# Supplementary Note: Sequence Changes at a Designed Interface with Gp37

The target is the Gp37 protein from Actinomycetes.

Target sequence: MTTSRVPDLIDALVAALQASGGLTGVKVVDGPVVTDSAAEEWVFVGYDGDPEGDFTAATAQQEWAGLGAKKKNEDITVTCAVLVQRGSTDVRACRVRTYEVLAAVESVLRADPSLGFPTPTVCAVTEHAFHPEQTPDGIQGRLPFTVTCTTRI

Starting binder sequence: GKAERARRRKRMYALLEVLHEALQRFFREAKRELERRGASGREEELLERARKASNRFVFDVQMGLGAEARRDQ

Computed backbone of the complex, before any changes:
Amino acid sequence: MTTSRVPDLIDALVAALQASGGLTGVKVVDGPVVTDSAAEEWVFVGYDGDPEGDFTAATAQQEWAGLGAKKKNEDITVTCAVLVQRGSTDVRACRVRTYEVLAAVESVLRADPSLGFPTPTVCAVTEHAFHPEQTPDGIQGRLPFTVTCTTRI
Amino acid sequence: GKAERARRRKRMYALLEVLHEALQRFFREAKRELERRGASGREEELLERARKASNRFVFDVQMGLGAEARRDQ
């Protein structure tokens, strides 16, 4: 008996994004870890790309699925982010590319919204906010977003 | 040259991984200790500022190493 689908969901999301041809060249990373990569473009799963944040990876709400039910409905929100770095100061180009990467993430979920989990399970990209920043190494676009999943365990 | 800088970056990434993990452990343990002592809000605020600064430093170093690597290509 599992207490929550959160651990398996994060793993499935990382695997699906890492396997996607639409994210070729984009470094998909599980959480706020140091990795040896020269990638200009990143997707973080379980991390909103803000090193000064609290590193919350996911939140979940659970309730019994009806009167006398032996299963629970679980609503999960996984914290994610796109990070795009460029060697120029061109905010517009960075913004465009950052949202193209998010669209590629969304395409993975549109193609497989259950991520292989039993019915009922539906995942989607929901909230997002774009944060451009000029850094000493050029423009950086940080786009925290959430993947919400409604599932039953 | 380029080869020496690439070797240096590899060493820096390895050290940065160790530092990152040590910092996360340190801040977790420090927070538990402040809670155990019933520390003031000022002490908690100082610890939180130190945590944020440390995490920002690690992130910025990592991204800067990546930018350097791209310039060497």

The structures and binding outcomes described here are all computed from predicted interfaces; none has been measured.

## Target loops Thr35–Ser37 and Pro51–Phe55

The first candidate combined Y13R, R42E and N55S. In the parent sequence, binder Tyr13 on helix 1 packed against target Thr35 and Asp36, and its side chain hydrogen-bonded to the backbone of target Ser37. Binder Arg42, at the start of helix 2, had no steady contact with the target. Binder Asn55, further along helix 2, packed against target Pro51 and Phe55 and hydrogen-bonded through its side chain to the backbone of Pro51. As a result of Y13R, R42E and N55S together, predicted affinity decreased by a large margin, and the parent sequence was retained. The variant could not be placed on the target with confidence, so its contacts are unknown. Serine offers less surface than asparagine for Pro51 and Phe55, which may have contributed, but the three effects cannot be separated.

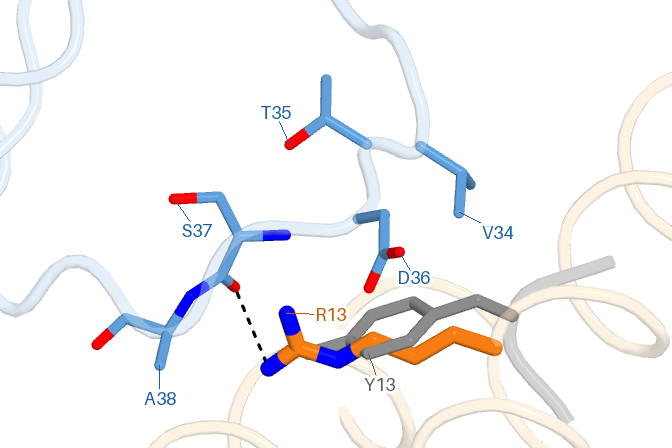
Close-up of Y13R near target Thr35, Asp36 and Ser37, with the old side chain in gray, the new one in orange and the target's residues in blue. The close-ups each come from a single predicted structure, whose polar contacts are dashed; a bond that most other predictions lack is treated as absent in the text.

The next candidate carried L16M, H20W and Q24L, all on helix 1. Binder Leu16 packed against target Val34. Binder His20 also packed against Val34, and its side chain hydrogen-bonded to the backbone of target Pro32. Binder Gln24 made only marginal contact with target Phe55. The L16M, H20W, Q24L variant was compared with the parent sequence, and its predicted binding was judged worse, so it was not adopted. Trp20 covered target Pro32, Val33 and Val34 but lost the hydrogen bond. Met16 kept only a slight contact with Val34, and Leu24 had no steady contact. Binder Gln62 gained a side-chain hydrogen bond to the backbone of Val33. The weaker contact at position 16 may have outweighed the broader one at position 20, although the combination leaves this open.

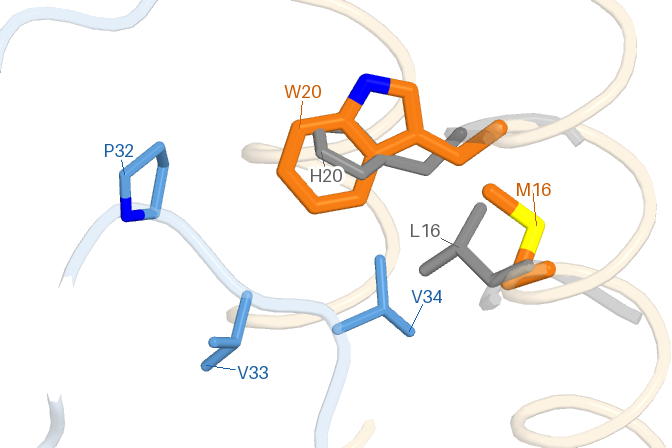
Close-up of H20W and L16M beside target Pro32, Val33 and Val34.

## The Glu52 loop and its hydrophobic neighbours

R56Y was examined alone. Binder Arg56 on helix 2 packed against target Pro51 and Glu52 and formed a salt bridge with Glu52. What the R56Y variant did to predicted binding, relative to the parent sequence, was reduce it greatly, and arginine was kept. No reliable pose was obtained, so the contacts of Tyr56 cannot be described. A plausible reason is charge: tyrosine has no positive charge to pair with Glu52.

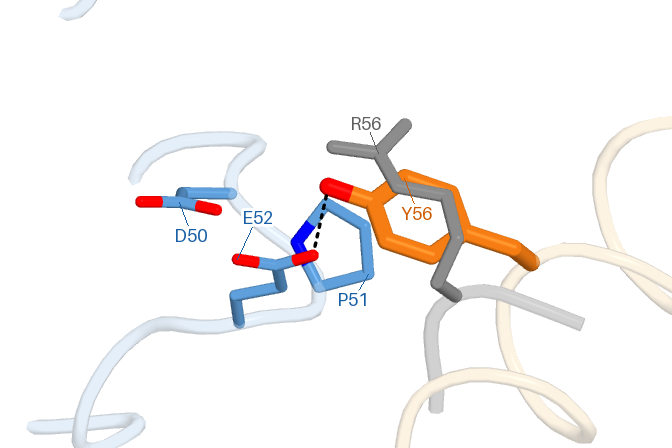
Close-up of R56Y near target Asp50, Pro51 and Glu52.

N55F returned to the position between target Pro51 and Phe55, where binder Asn55 packed against both residues and hydrogen-bonded to the backbone of Pro51. As a result of N55F, predicted affinity increased. The mutation was carried forward, giving the parent sequence a phenylalanine at binder position 55. The new side chain packed against the same two target residues without the hydrogen bond. Because this was a single change, the gain belongs to it, probably because an aromatic, nonpolar side chain is better matched to proline and phenylalanine than a polar amide is.

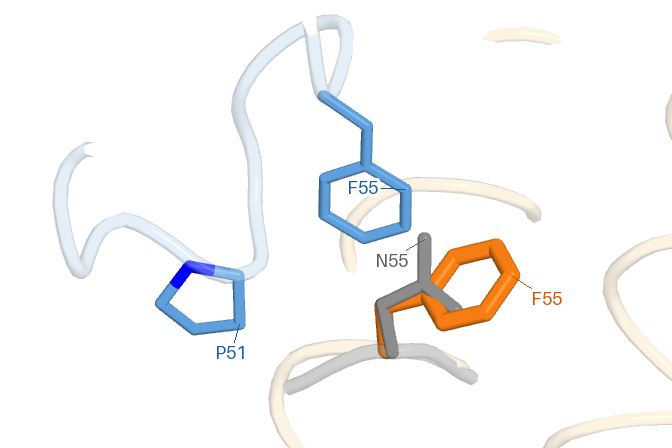
Close-up of N55F beside target Pro51 and Phe55.

## Target Val34, the strand surface and Asp137

The next candidate combined L16T, Q62E and M63F. Binder Leu16 packed against target Val34. Binder Gln62 on helix 2 also packed there, and its side chain hydrogen-bonded to the backbone of target Thr35. Binder Met63 lay against the strand residues Trp42, Leu83 and Gln85. The L16T, Q62E, M63F variant was compared with the parent sequence, and its predicted binding was judged far worse. The parent was unchanged. The complex was not modelled with confidence, leaving no contacts to interpret. Threonine is smaller and more polar than leucine, a likely disadvantage against Val34, but the contributions of the other two mutations are unresolved.

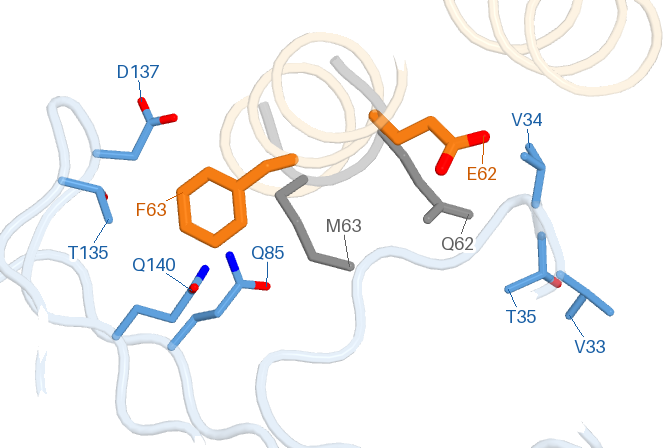
Close-up of M63F and Q62E laid onto the parent's pose, with target Val34, Thr35 and Gln85 among the residues drawn.

Y13F, A67K and A69I were then tried together. Binder Tyr13 packed against target Thr35 and Asp36 in the current parent. Binder Ala67 packed against target Asp137, and binder Ala69 lay only at the margin of target Ala38. What the Y13F, A67K, A69I variant did to predicted binding, relative to the parent sequence, was reduce it greatly, so none of the three was kept. Yet Phe13 retained both of its contacts, Lys67 added a salt bridge to its packing against Asp137, and Ile69 packed against Ala38. The one recorded loss was the contact between binder Met63 and target Leu83. These contacts do not explain so large a drop.

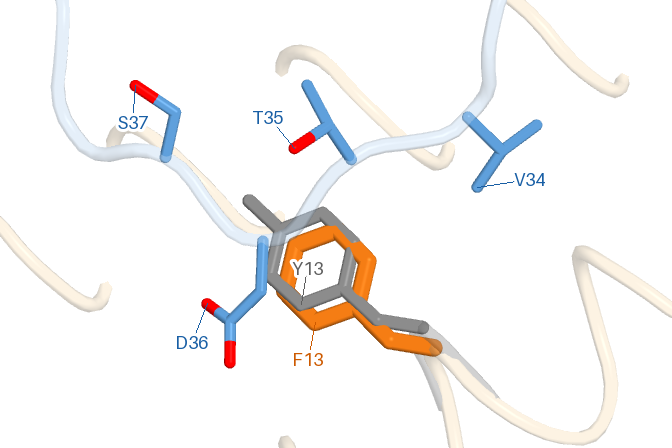
Close-up of Y13F near target Val34, Thr35, Asp36 and Ser37.

## Target Ala38–Glu40 and the adjoining loop

The next candidate joined F55Y, A69I and R70E. Binder Phe55 packed against target Pro51 and Phe55, while binder Ala69 made marginal contact with target Ala38. Binder Arg70, near the end of helix 2, packed against target Ala38 and Glu40, formed a salt bridge with Glu40, and hydrogen-bonded through its side chain to the backbone of Ala38 and Ala39. As a result of F55Y, A69I and R70E together, predicted affinity decreased by a large margin, and the parent sequence stood. No dependable placement was available for the variant. R70E puts a negative charge where a positive one had paired with Glu40, so repulsion is a reasonable suspicion, though not an isolated effect.

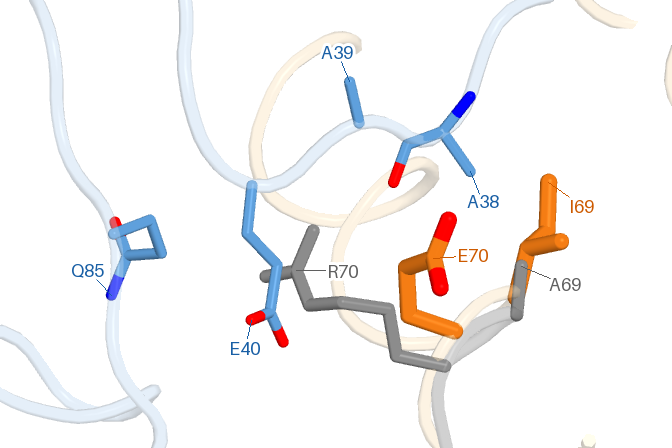
Close-up of R70E and A69I near target Ala38, Ala39 and Glu40.

Y13L, V58A and Q62R came next. Binder Tyr13 packed against target Thr35 and Asp36. Binder Val58 on helix 2 approached target Val34 without firm contact. Binder Gln62 packed against Val34 and hydrogen-bonded through its side chain to the backbone of Thr35. The Y13L, V58A, Q62R variant was compared with the parent sequence, and its predicted binding was judged far worse; it was set aside. Its pose was too uncertain to show what replaced the old contacts. All three changes fell around the same short target loop, and nothing here shows which of them mattered most.

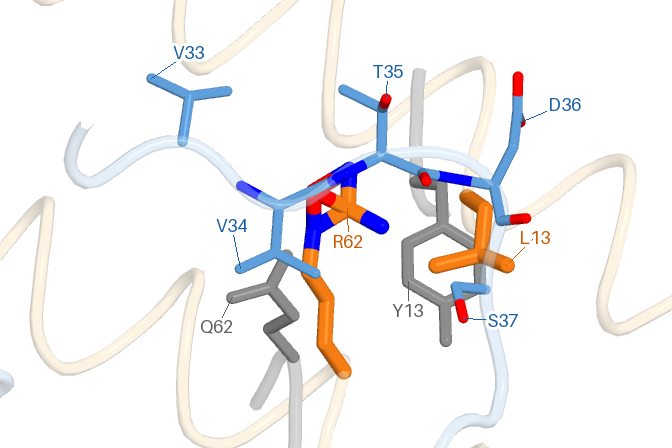
Close-up of Q62R and Y13L near target Val34, Thr35 and Asp36.

## The strand surface and the Pro51–Phe55 loop

M63K changed one residue in the middle of helix 2. Binder Met63 packed against target Trp42, Leu83 and Gln85. What the M63K variant did to predicted binding, relative to the parent sequence, was reduce it greatly, and methionine remained. The lysine variant had no trustworthy pose. The likely problem is polarity, since lysine brings a charge to a place where a nonpolar side chain had rested against tryptophan and leucine.

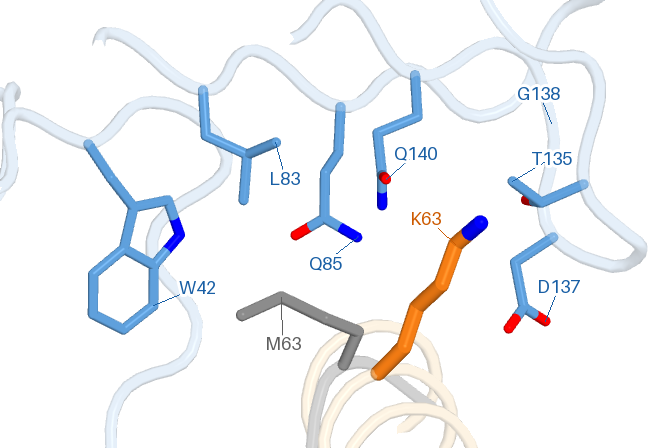
Close-up of M63K laid onto the parent's pose, with target Trp42, Leu83 and Gln85 among the residues drawn.

K52Y was also a single mutation. Binder Lys52, in the first half of helix 2, packed against target Glu52. As a result of K52Y, predicted affinity decreased by a large margin, and lysine was retained. The contacts of Tyr52 could not be established with confidence. Loss of a positive charge beside the acidic Glu52 offers a simple possible explanation.

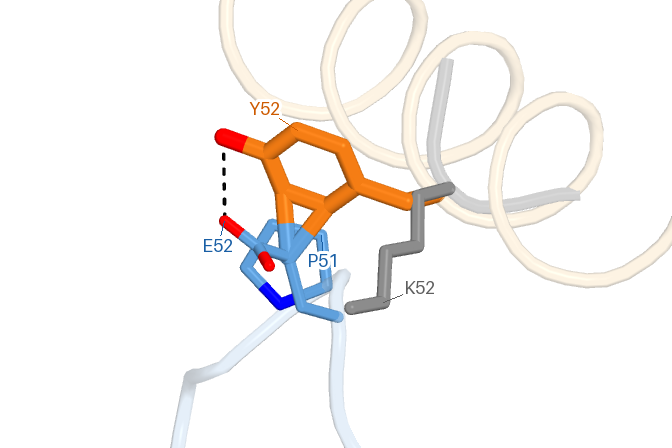
Close-up of K52Y near target Pro51 and Glu52.

F55D tested another side chain at binder position 55, where Phe55 packed against target Pro51 and Phe55. The F55D variant was compared with the parent sequence, and its predicted binding was judged far worse, so the binder's phenylalanine stayed. No secure model of the variant complex emerged. Aspartate is small and charged, and it probably cannot replace the nonpolar contact that phenylalanine made with these two residues.

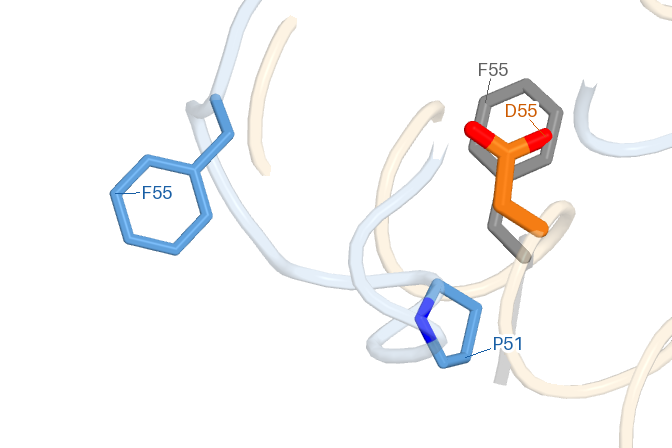
Close-up of F55D beside target Pro51 and Phe55.

## Target loop Pro32–Asp36

The next candidate carried Y13V, H20F and Q62S. Binder Tyr13 packed against target Thr35 and Asp36. Binder His20 packed against target Val34 and hydrogen-bonded through its side chain to the backbone of Pro32. Binder Gln62 packed against Val34, with a side-chain hydrogen bond to the backbone of Thr35. What the Y13V, H20F, Q62S variant did to predicted binding, relative to the parent sequence, was improve it, and all three mutations were carried forward.

Val13 packed against target Val34 as well as Thr35 and Asp36. Phe20 lost the hydrogen bond but packed against target Pro32, Val34 and Phe55. Ser62 kept the hydrogen bond to Thr35 and gave up the packing against Val34. Elsewhere, binder Arg9 reached target Asp36, and binder Phe59 added contacts with target Pro32 and Phe55. Binder Phe55 lost its contact with target Pro51, and binder Met63 lost Trp42. The added nonpolar contact around Pro32 and Val34 may account for the gain, but the share owed to each mutation is unknown.

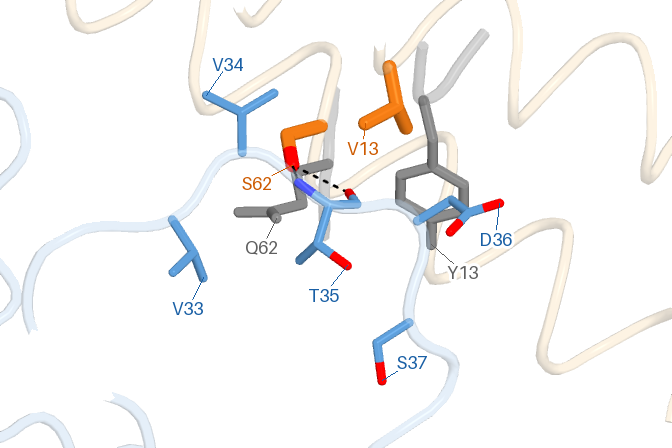
Close-up of Y13V and Q62S near target Val34, Thr35 and Asp36.

## Helix 2 from target Phe55 to Ala38

F55R, V58I and A69E were combined next. In the updated parent, binder Phe55 packed against target Phe55, binder Val58 remained marginal to target Val34, and binder Ala69 packed against target Ala38. As a result of F55R, V58I and A69E together, predicted affinity decreased by a large margin, and the parent sequence was kept. The model gave no clear view of the altered interface. Two of the mutations put charged side chains where nonpolar ones had packed, which is a plausible cause, though the three were not tested apart.

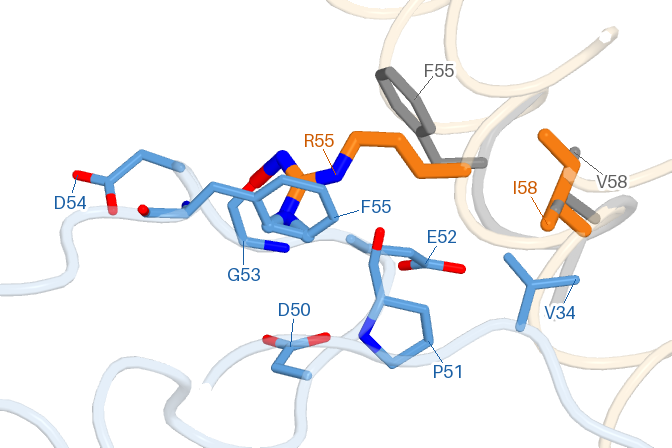
Close-up of F55R and V58I, with target Val34, Pro51 and Phe55 among the residues drawn.

The following candidate contained L16F, R51A and F59L. Binder Leu16 packed against target Val34. Binder Arg51, early in helix 2, hydrogen-bonded through its side chain to the backbone of target Glu52 and Gly53. Binder Phe59 packed against target Pro32, Pro51 and Phe55. The L16F, R51A, F59L variant was compared with the parent sequence, and its predicted binding was judged far worse. None of its mutations was adopted. Its placement was not reliable enough to read contacts. Alanine cannot reproduce the side-chain hydrogen bonds of Arg51, which may be part of the cause, but the other two changes are entangled with it.

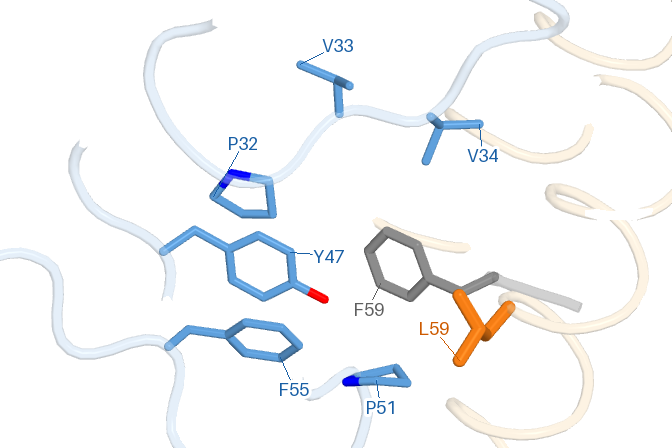
Close-up of F59L laid onto the parent's pose, near target Pro32, Pro51 and Phe55.

## Target Asp36, Glu52 and Glu40

V13S, K52N and R70M touched three separate parts of the interface. Binder Val13 packed against target Val34, Thr35 and Asp36, and binder Lys52 packed against target Glu52. Binder Arg70 packed against target Ala38 and Glu40, with a salt bridge to Glu40 and side-chain hydrogen bonds to the backbone of Ala38 and Ala39. What the V13S, K52N, R70M variant did to predicted binding, relative to the parent sequence, was reduce it greatly, and the parent was left as it was.

Ser13 lost Val34, Asn52 still packed against Glu52, and Met70 kept its packing but none of arginine's polar contacts. Binder Arg9 and Lys10 no longer packed against Asp36, and binder Arg51 lost its hydrogen bond to the backbone of Glu52. Binder Met63 regained Trp42. Loss of the charge pairing with Glu40 probably contributed, alongside changes that cannot be separated from it.

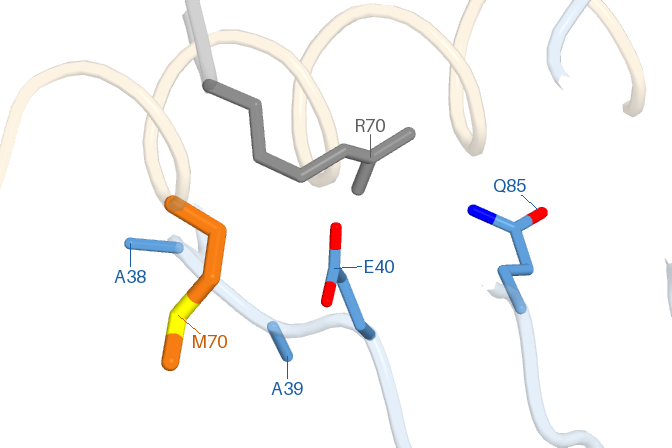
Close-up of R70M near target Ala38, Ala39 and Glu40.

R70L altered position 70 alone, where binder Arg70 had the same packing, salt bridge and hydrogen bonds. As a result of R70L, predicted affinity decreased by a large margin, and arginine was kept. Leu70 still packed against target Ala38 and Glu40, but the salt bridge and both hydrogen bonds were gone. With no other mutation present, the result suggests that nonpolar packing cannot stand in for arginine's charge and polar contacts here.

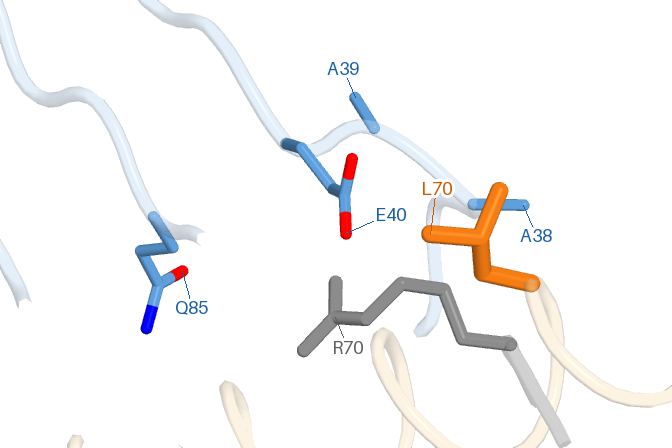
Close-up of R70L near target Ala38, Ala39 and Glu40.

## Helix 1 and the Val34 contact

E21N changed a helix 1 residue, binder Glu21, that had no steady contact with the target. The E21N variant was compared with the parent sequence, and its predicted binding was judged about equivalent; the parent was not replaced. Asn21 had no steady contact either, which fits a position with little direct part in binding.

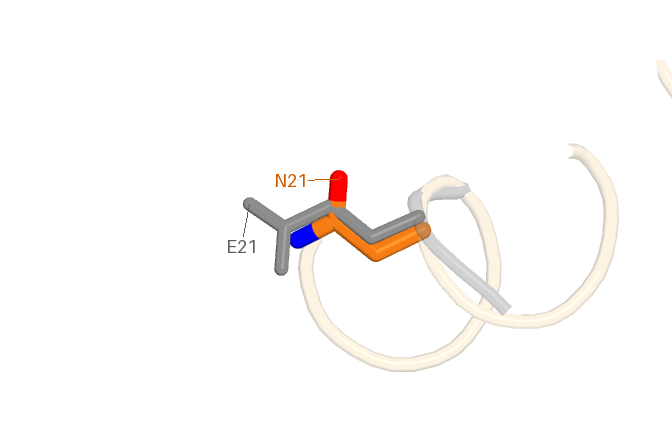
Close-up of E21N, with no target residue near enough to be drawn.

E17R, V58I and F59L were then combined. Binder Glu17 on helix 1 packed against target Val34, and binder Val58 was marginal to the same residue. Binder Phe59 packed against target Pro32, Pro51 and Phe55. What the E17R, V58I, F59L variant did to predicted binding, relative to the parent sequence, was improve it, and the three mutations were carried forward.

Arg17 still packed against Val34 and added a side-chain hydrogen bond to its backbone. Ile58 stayed marginal, and Leu59 kept target Pro51 and Phe55 but lost Pro32. Binder Ser62 gained packing against Val34 and binder Met63 against Trp42, while binder Ala69 lost Ala38. The new hydrogen bond from Arg17 may have helped, but the gain can be credited only to the combination.

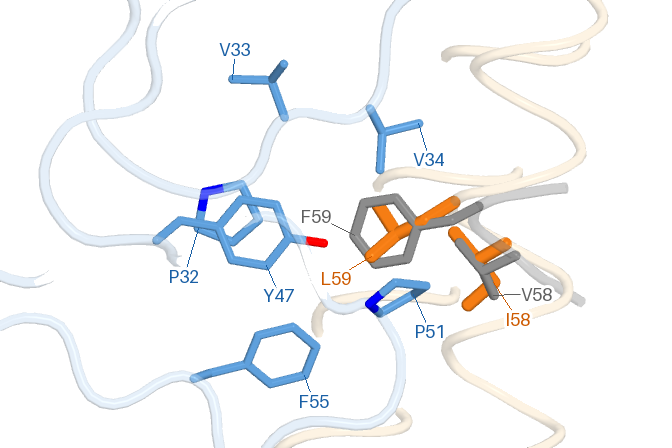
Close-up of F59L and V58I near target Pro32, Val34, Pro51 and Phe55.

## The assembled interface

This parent sequence was the overall best, with predicted binding far better than that of the starting design. It carried Y13V, E17R, H20F, N55F, V58I, F59L and Q62S.

Final binder sequence: GKAERARRRKRMVALLRVLFEALQRFFREAKRELERRGASGREEELLERARKASFRFILDVSMGLGAEARRDQ

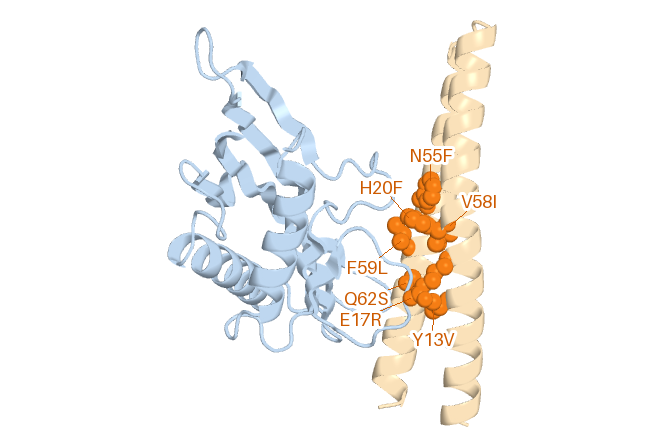
The whole final complex, with the target in pale blue, the binder in pale orange and the side chains that differ from the start shown as orange spheres.

## What this target wants from a binder

The predictions favor basic side chains opposite the target's acidic residues. Arg70 is the clearest case: leucine alone was predicted to be much worse, and glutamate and methionine also fared badly in combinations. Arg56 and Lys52, both facing target Glu52, each lost heavily in the predictions when replaced by tyrosine alone. Arg9 and Lys10 form modelled salt bridges with target Asp36, and Arg71 does so with Asp137, but none of these three was mutated.

Between these charges, the predictions favor nonpolar side chains. Binder position 55 wants phenylalanine against target Phe55: it improved on asparagine alone, and aspartate alone was much worse. Position 63 favors methionine beside Trp42, with lysine clearly disfavored.

Other preferences are less certain because the mutations came together. Val13, Phe20 and Ser62 were favored as a set, as were Arg17, Ile58 and Leu59. Leu59 also appeared in a combination that fared badly, so its own value is unclear. Leu16 suits Val34, and every combination replacing it was predicted to be worse. Arg51 is best kept for its hydrogen bonds to the backbone of Glu52 and Gly53, although its replacement was never isolated.

The predictions advise against removing the basic residues that face Glu40 and Glu52, and against placing charge at positions 55 and 63. They also caution against judging a design by its number of contacts: the combination of Y13F, A67K and A69I gained a salt bridge and was still predicted to bind far worse.